# Designing a minibinder against an archaeal NYN domain

The site on this archaeal NYN domain-containing protein posed a mixed chemical problem. Aromatic and aliphatic side chains needed covering, an exposed strand edge offered backbone hydrogen bonds, and charges of both signs lay among them. The starting binder had 85 residues, forming three helices and a short strand.

Target sequence: MFPGSTLLENLSRYYIGISYLRKVPSNWFEVIQKIRSSKKDIYILQLINLSSFYSFRQLLFSIYNVLSSFEYGFSRLKNPSNELLLVVSGEDQFSRAVERCGVEVGSEAILVLATKDLKSFYETISDLSQRFGGLLYITPPYLDKSMSKAEKQAIENGALIYL

Starting binder sequence: SLEDLFSKFFSSLEDLFSSLFSSSSSSSSSPSFFFISISDEELDSYMRPFFLMKLAAKEFGKDSELVKEFKKEFKEFLDALYEED

All structures and binding outcomes here were computed predictions, not measurements. Each variant was made from the best design so far, called the parent, and compared with it. Changes always refer to binder residues.

## 1. K58Q, F77W, L78A

Binder K58, in helix 2, hydrogen-bonded to the backbone of target G73 and lay against target F74. In helix 3, F77 touched target F61, and L78 touched target K152 and E156. The predicted effect on binding was strongly unfavorable. No reliable pose emerged, so the loss could not be traced to any one change.

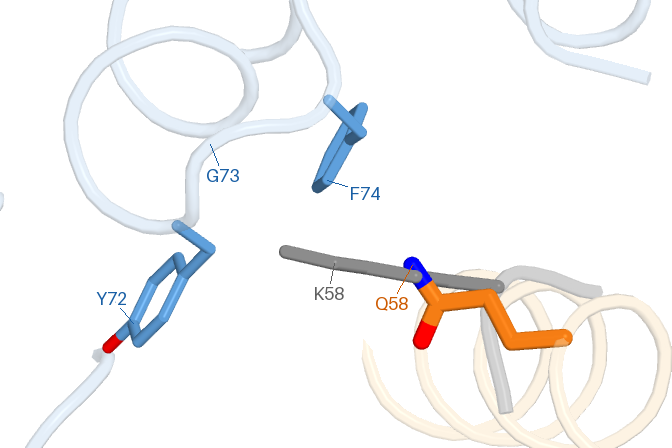
K58Q near target Y72, G73 and F74, with the old side chain gray, the new one orange and target residues blue. In every panel, a dashed line is a polar contact in that particular model; the description keeps to bonds found in a majority of the models.

## 2. F33Y

Binder F33, just before the strand, sat among target residues including L111, I125, L128 and L136. The variant's predicted affinity came out far behind the parent's. The binder could not be placed with confidence. Burying a hydroxyl in this largely nonpolar pocket may have been too costly.

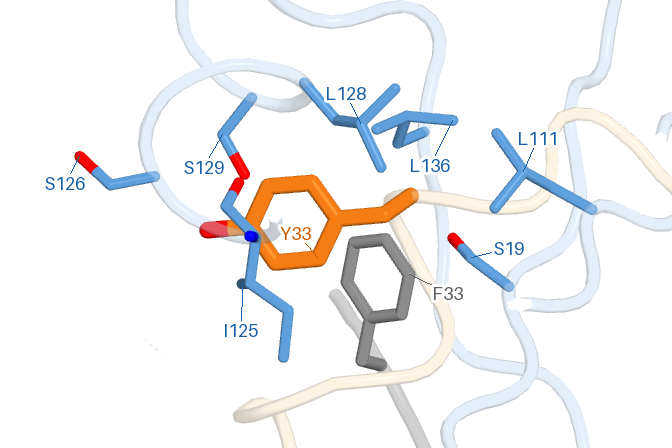
F33Y laid onto the earlier pose, among target residues including L111, I125, L128 and L136.

## 3. D40K

Binder D40, at the start of helix 2, lay against target E9 and hydrogen-bonded to target S12. When evaluated, the change greatly helped predicted binding, and the variant became the parent.

K40 touched target E9 and E71, made a backbone hydrogen bond with target S12 and bonded to target Y72. The pose shifted, and binder E14 gained a salt bridge to target R57. Removing a negative charge from an acidic neighborhood probably relieved repulsion.

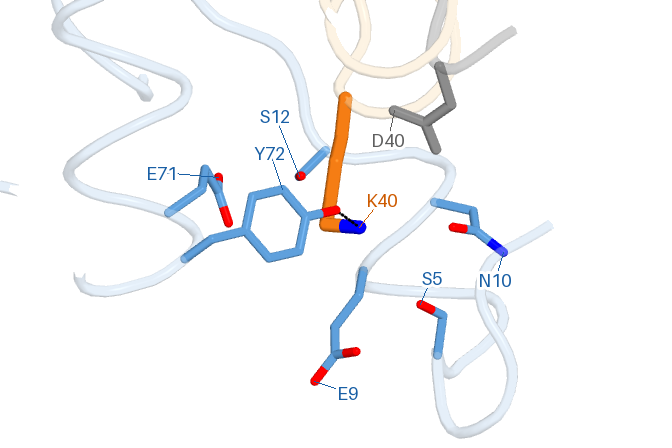
D40K near target E9, S12, E71 and Y72, with the old binder laid onto the new pose.

## 4. F34M, S37W, D79M

On the binder strand, F34 paired with the backbone of target I18 and touched target F56, while S37 hydrogen-bonded to target R13 and touched target Y15. D79, in helix 3, formed a salt bridge with target K152. Modelled affinity appeared lower than the parent's.

M34 kept the pairing but left target F56, W37 lost the bonds to target R13, and M79 traded its salt bridge for a backbone bond. Any of these could have contributed.

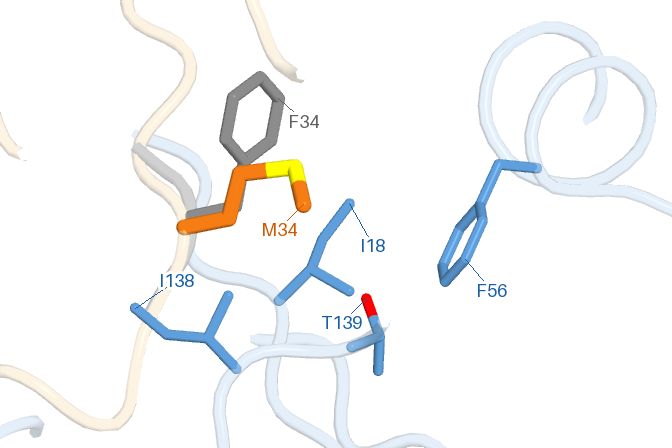
F34M near target I18, F56, I138 and T139.

## 5. F51I, L52I

In binder helix 2, F51 rested on target Y72 and F74, while L52 had no lasting target contact. The variant was expected to bind more tightly than the parent, and replaced it.

I51 kept target Y72, binder L55 picked up target F74, and I52 stayed clear of the target. A smaller side chain at 51 may have let the helix settle, although neither change was tested alone.

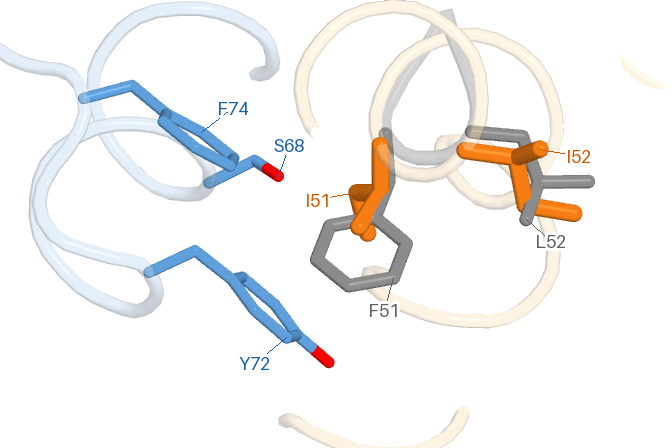
F51I and L52I with target S68, Y72 and F74.

## 6. L81Y

Binder L81, late in helix 3, only grazed target M147. The computed effect on binding was negligible, and the parent stayed. Y81 merely brushed target R57, suggesting a position too peripheral for a ring to help.

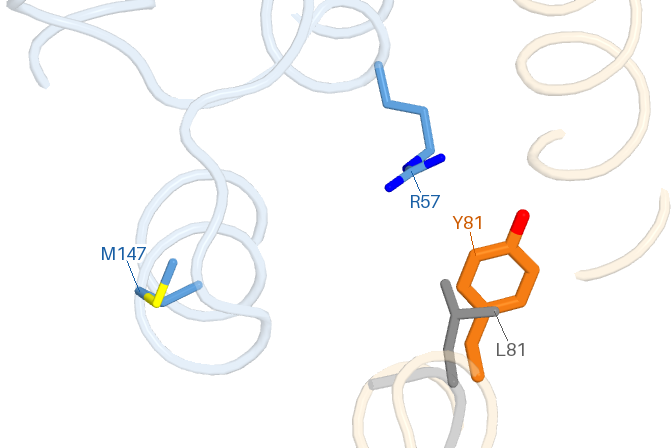
L81Y near target R57 and M147.

## 7. S24A

Binder S24, in the loop after helix 1, made glancing contact with target T139. Predicted affinity came out even with the parent's. A24 skimmed target I138 and T139, so the hydroxyl had apparently contributed little.

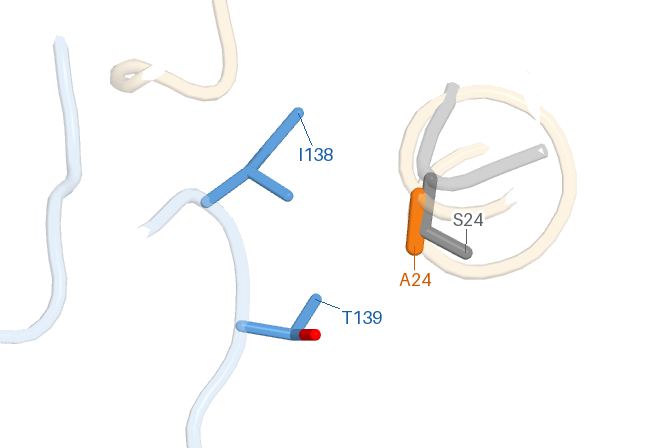
S24A near target I138 and T139.

## 8. E14Q

Binder E14, in helix 1, formed a salt bridge with target R57. In the model, the change neither helped nor hurt binding. Q14 hardly reached the arginine. The ion pair seemed dispensable, perhaps because its attraction only repaid the cost of shedding water.

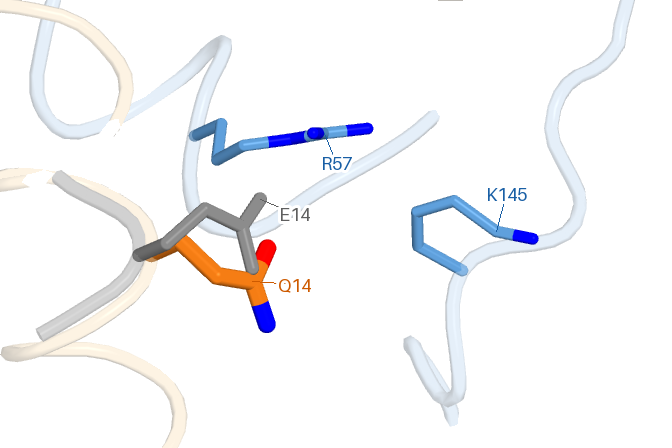
E14Q near target R57 and K145.

## 9. K54E, L81Q

Binder K54, in helix 2, hydrogen-bonded to target N65 and S69 and lay against target F74, Y162 and L163. L81 grazed target M147. Predicted affinity seemed the same as the parent's.

E54 kept that packing and bonded to the backbone of target L163 instead, while Q81 made no lasting contact. Packing may have mattered more than charge at 54.

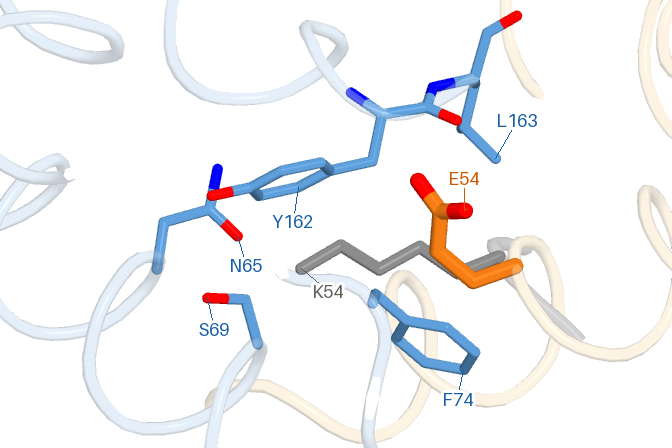
K54E among target N65, S69, F74, Y162 and L163.

## 10. D79W, L81Y

In binder helix 3, D79 paired with the charge of target K152, and L81 brushed target M147. The variant was expected to bind about as well as the parent.

W79 lay against target K149 and K152, with a backbone bond to the latter, and Y81 had no steady partner. Packing on the lysines may have offset the lost salt bridge.

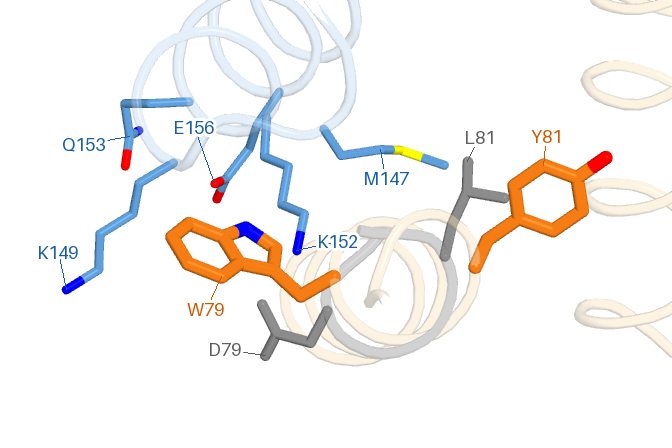
D79W and L81Y near target M147, K149, K152 and E156.

## 11. S32N

Binder S32, in the loop before the strand, hydrogen-bonded with target S19, L136 and I138. No clear effect on binding was predicted, and the parent again stayed. N32 kept the bond to target S19, gained one to target S129 and touched target L136 and Y137, apparently an even exchange.

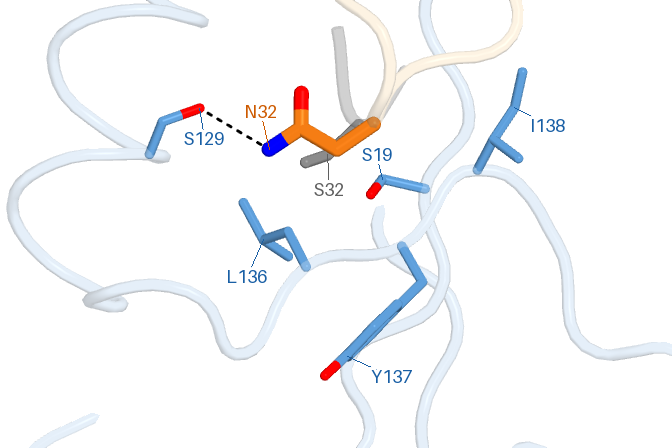
S32N near target S19, S129, L136, Y137 and I138.

## 12. F10V, F17K, D85N

In binder helix 1, F10 touched target R57 and I155, and F17 touched target F56 and K145. The terminal D85 had no lasting contact. Predicted affinity came out behind the parent's.

V10 lost its contacts, K17 put a positive charge near target R57, and N85 remained free. Lost packing and repulsion were both plausible causes.

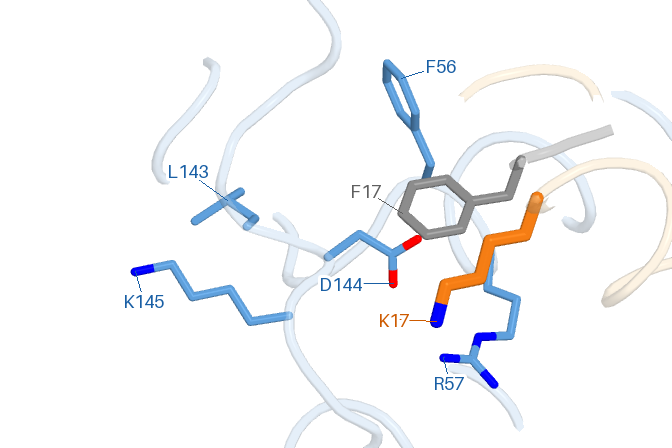
F17K near target F56, R57, D144 and K145.

## 13. E14D, F17L, F35L

In binder helix 1, E14 formed a salt bridge with target R57, and F17 lay against target F56 and K145. On the strand, F35 touched target Y15, L118 and F121. Together the changes helped predicted binding, and this variant became the parent.

D14 kept the salt bridge, and L35 kept target Y15 and F121. L17 covered target F56, R57 and L60, while binder L20 and F21 reached target P140. Helix 1 may have seated better, but no single change could be credited.

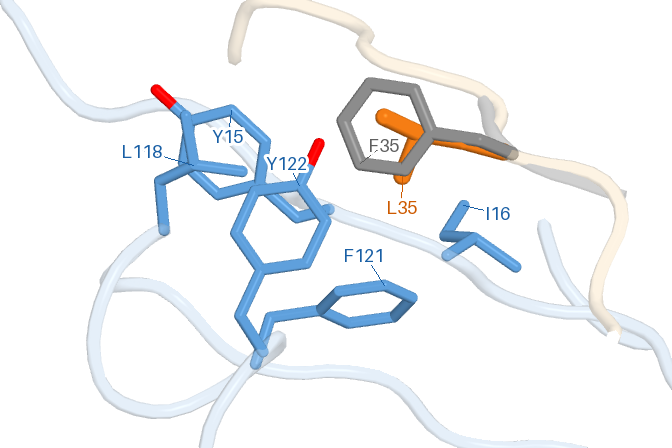
F35L near target Y15, I16, L118 and F121.

## 14. F21W, F34Y, F50I

Binder F21, in helix 1, touched target F56 and P140. F34 paired with the backbone of target I18, and F50, in helix 2, touched target F61 and A159. Modelled affinity appeared lower than the parent's.

W21 moved to target L143, Y34 added contact with target I138 and T139, and I50 lost target A159. The new contacts seemingly did not make up for the displaced packing.

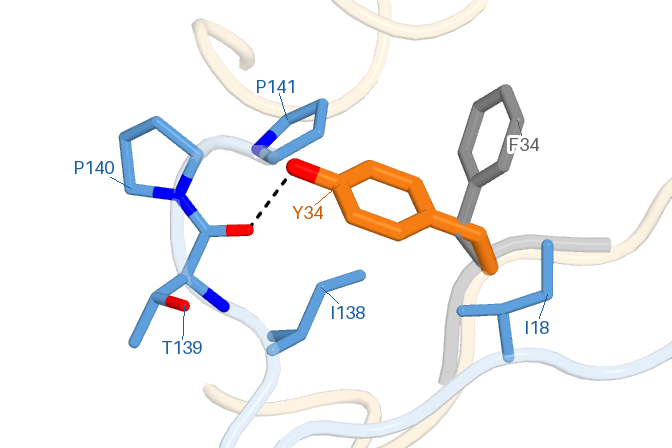
F34Y near target I18, I138, T139 and P140.

## 15. A57I, K62L, L78Q

Binder A57, in helix 2, and K62, in the following loop, both grazed target L163. L78, in helix 3, lay against target K152, I155 and E156. The variant was expected to bind much less tightly than the parent.

I57 and L62 both settled against target L163. Q78 bonded to the backbone of target K152 but left I155 and E156. Lost nonpolar cover at 78 was one possible cause, as was crowding around target L163.

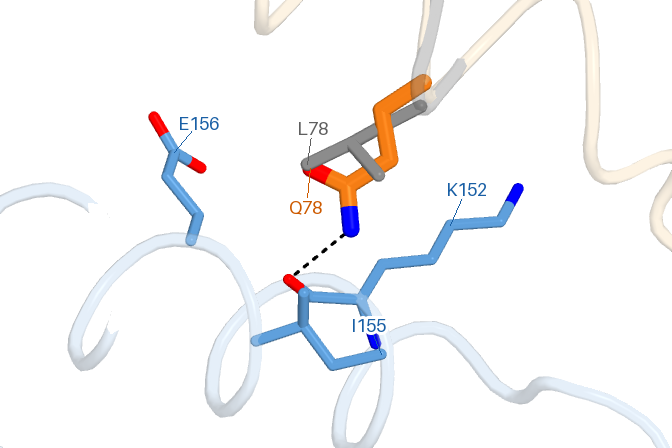
L78Q near target K152, I155 and E156.

## 16. F10Y, K40Y, Y82F

Binder F10 touched target R57, F61 and I155. K40 bonded with the backbone of target S12 and touched target E71. Y82, in helix 3, hydrogen-bonded to target R57 and E151. The predicted effect on binding was strongly unfavorable.

Y10 only skimmed target I155, Y40 left E71 for target S12, R13 and Y14, and F82 lacked the hydroxyl for its former bonds. The cost of each could not be separated.

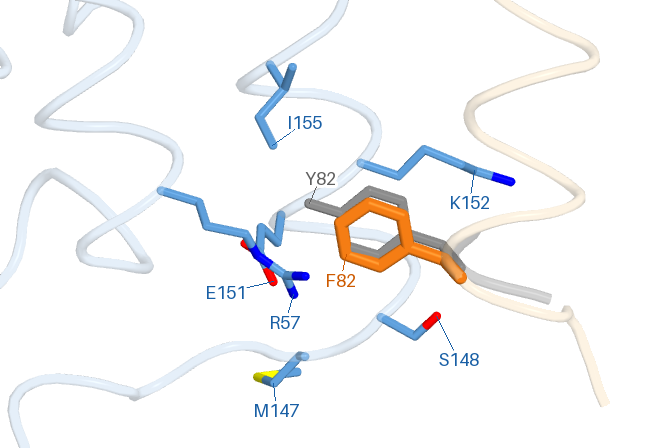
Y82F near target R57, M147, E151, K152 and I155.

## 17. F34I

In this parent, binder F34's only steady contact was its backbone pairing with target I18. The variant's predicted affinity came out behind the parent's.

I34 kept the pairing and touched target T139, but binder L20 lost target F56 and P140. The phenylalanine may have supported helix 1 indirectly, though its own target contacts did not explain the result.

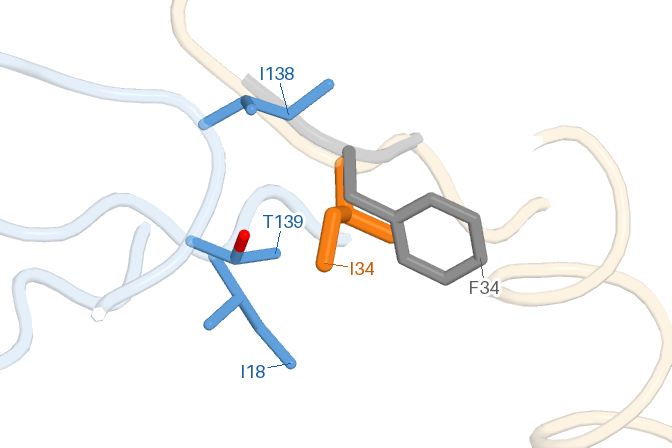
F34I near target I18, I138 and T139.

## 18. K71V

Binder K71, in helix 3, lay against target L160. The change neither helped nor hurt predicted binding, and the parent was kept. V71 touched the same leucine, suggesting that a short hydrocarbon could stand in for the lysine's stem.

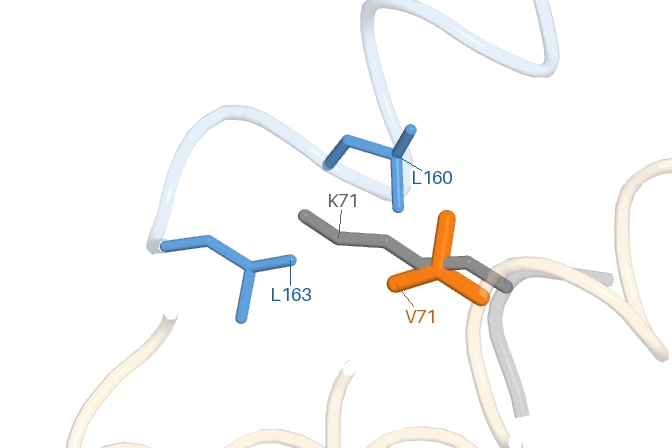
K71V near target L160 and L163.

## The final design

Variant 13 was the best overall, carrying D40K, F51I, L52I, E14D, F17L and F35L. It was predicted to bind far better than the starting binder, with a confidently modelled interface.

Final binder sequence: SLEDLFSKFFSSLDDLLSSLFSSSSSSSSSPSFFLISISKEELDSYMRPFIIMKLAAKEFGKDSELVKEFKKEFKEFLDALYEED

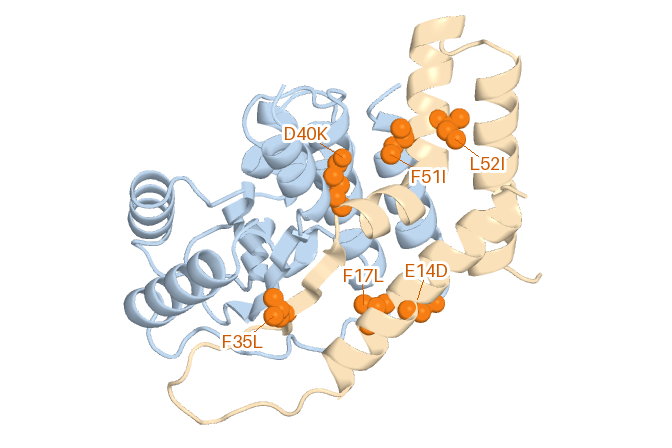
The final complex, with the target pale blue, the binder pale orange and side chains that differ from the start as orange spheres.

## What the predictions favor at this site

The predictions favored broad nonpolar cover beside a paired strand. Binder F9, F10, L13, L17, L20 and F21 covered the target surface around F56, L60, F61 and Y64. Binder residues 34, 36 and 38 paired with the backbones of target I18, I16 and Y14. Helix 2 added M47, F50, I51 and L55, while helix 3 set L78 against target I155 and Y82 within hydrogen-bonding reach of target R57 and E151.

The clearest preferences came from single changes: lysine over aspartate at binder position 40, near target E9 and E71; phenylalanine over tyrosine at 33, beside target I125; and phenylalanine over isoleucine at 34. Leucine at 17 and 35 and isoleucine at 51 were favored only within combinations. Grouped changes also argued, less firmly, against a positive charge at 17, shrinking 10 or 78, and removing the hydroxyl at 82.

Binder positions 14, 24, 32, 54, 71, 79 and 81 accepted substitutions with little predicted effect. Overall, the models favored keeping the nonpolar packing intact, with no hydroxyl in the pocket at 33 and no acid at 40.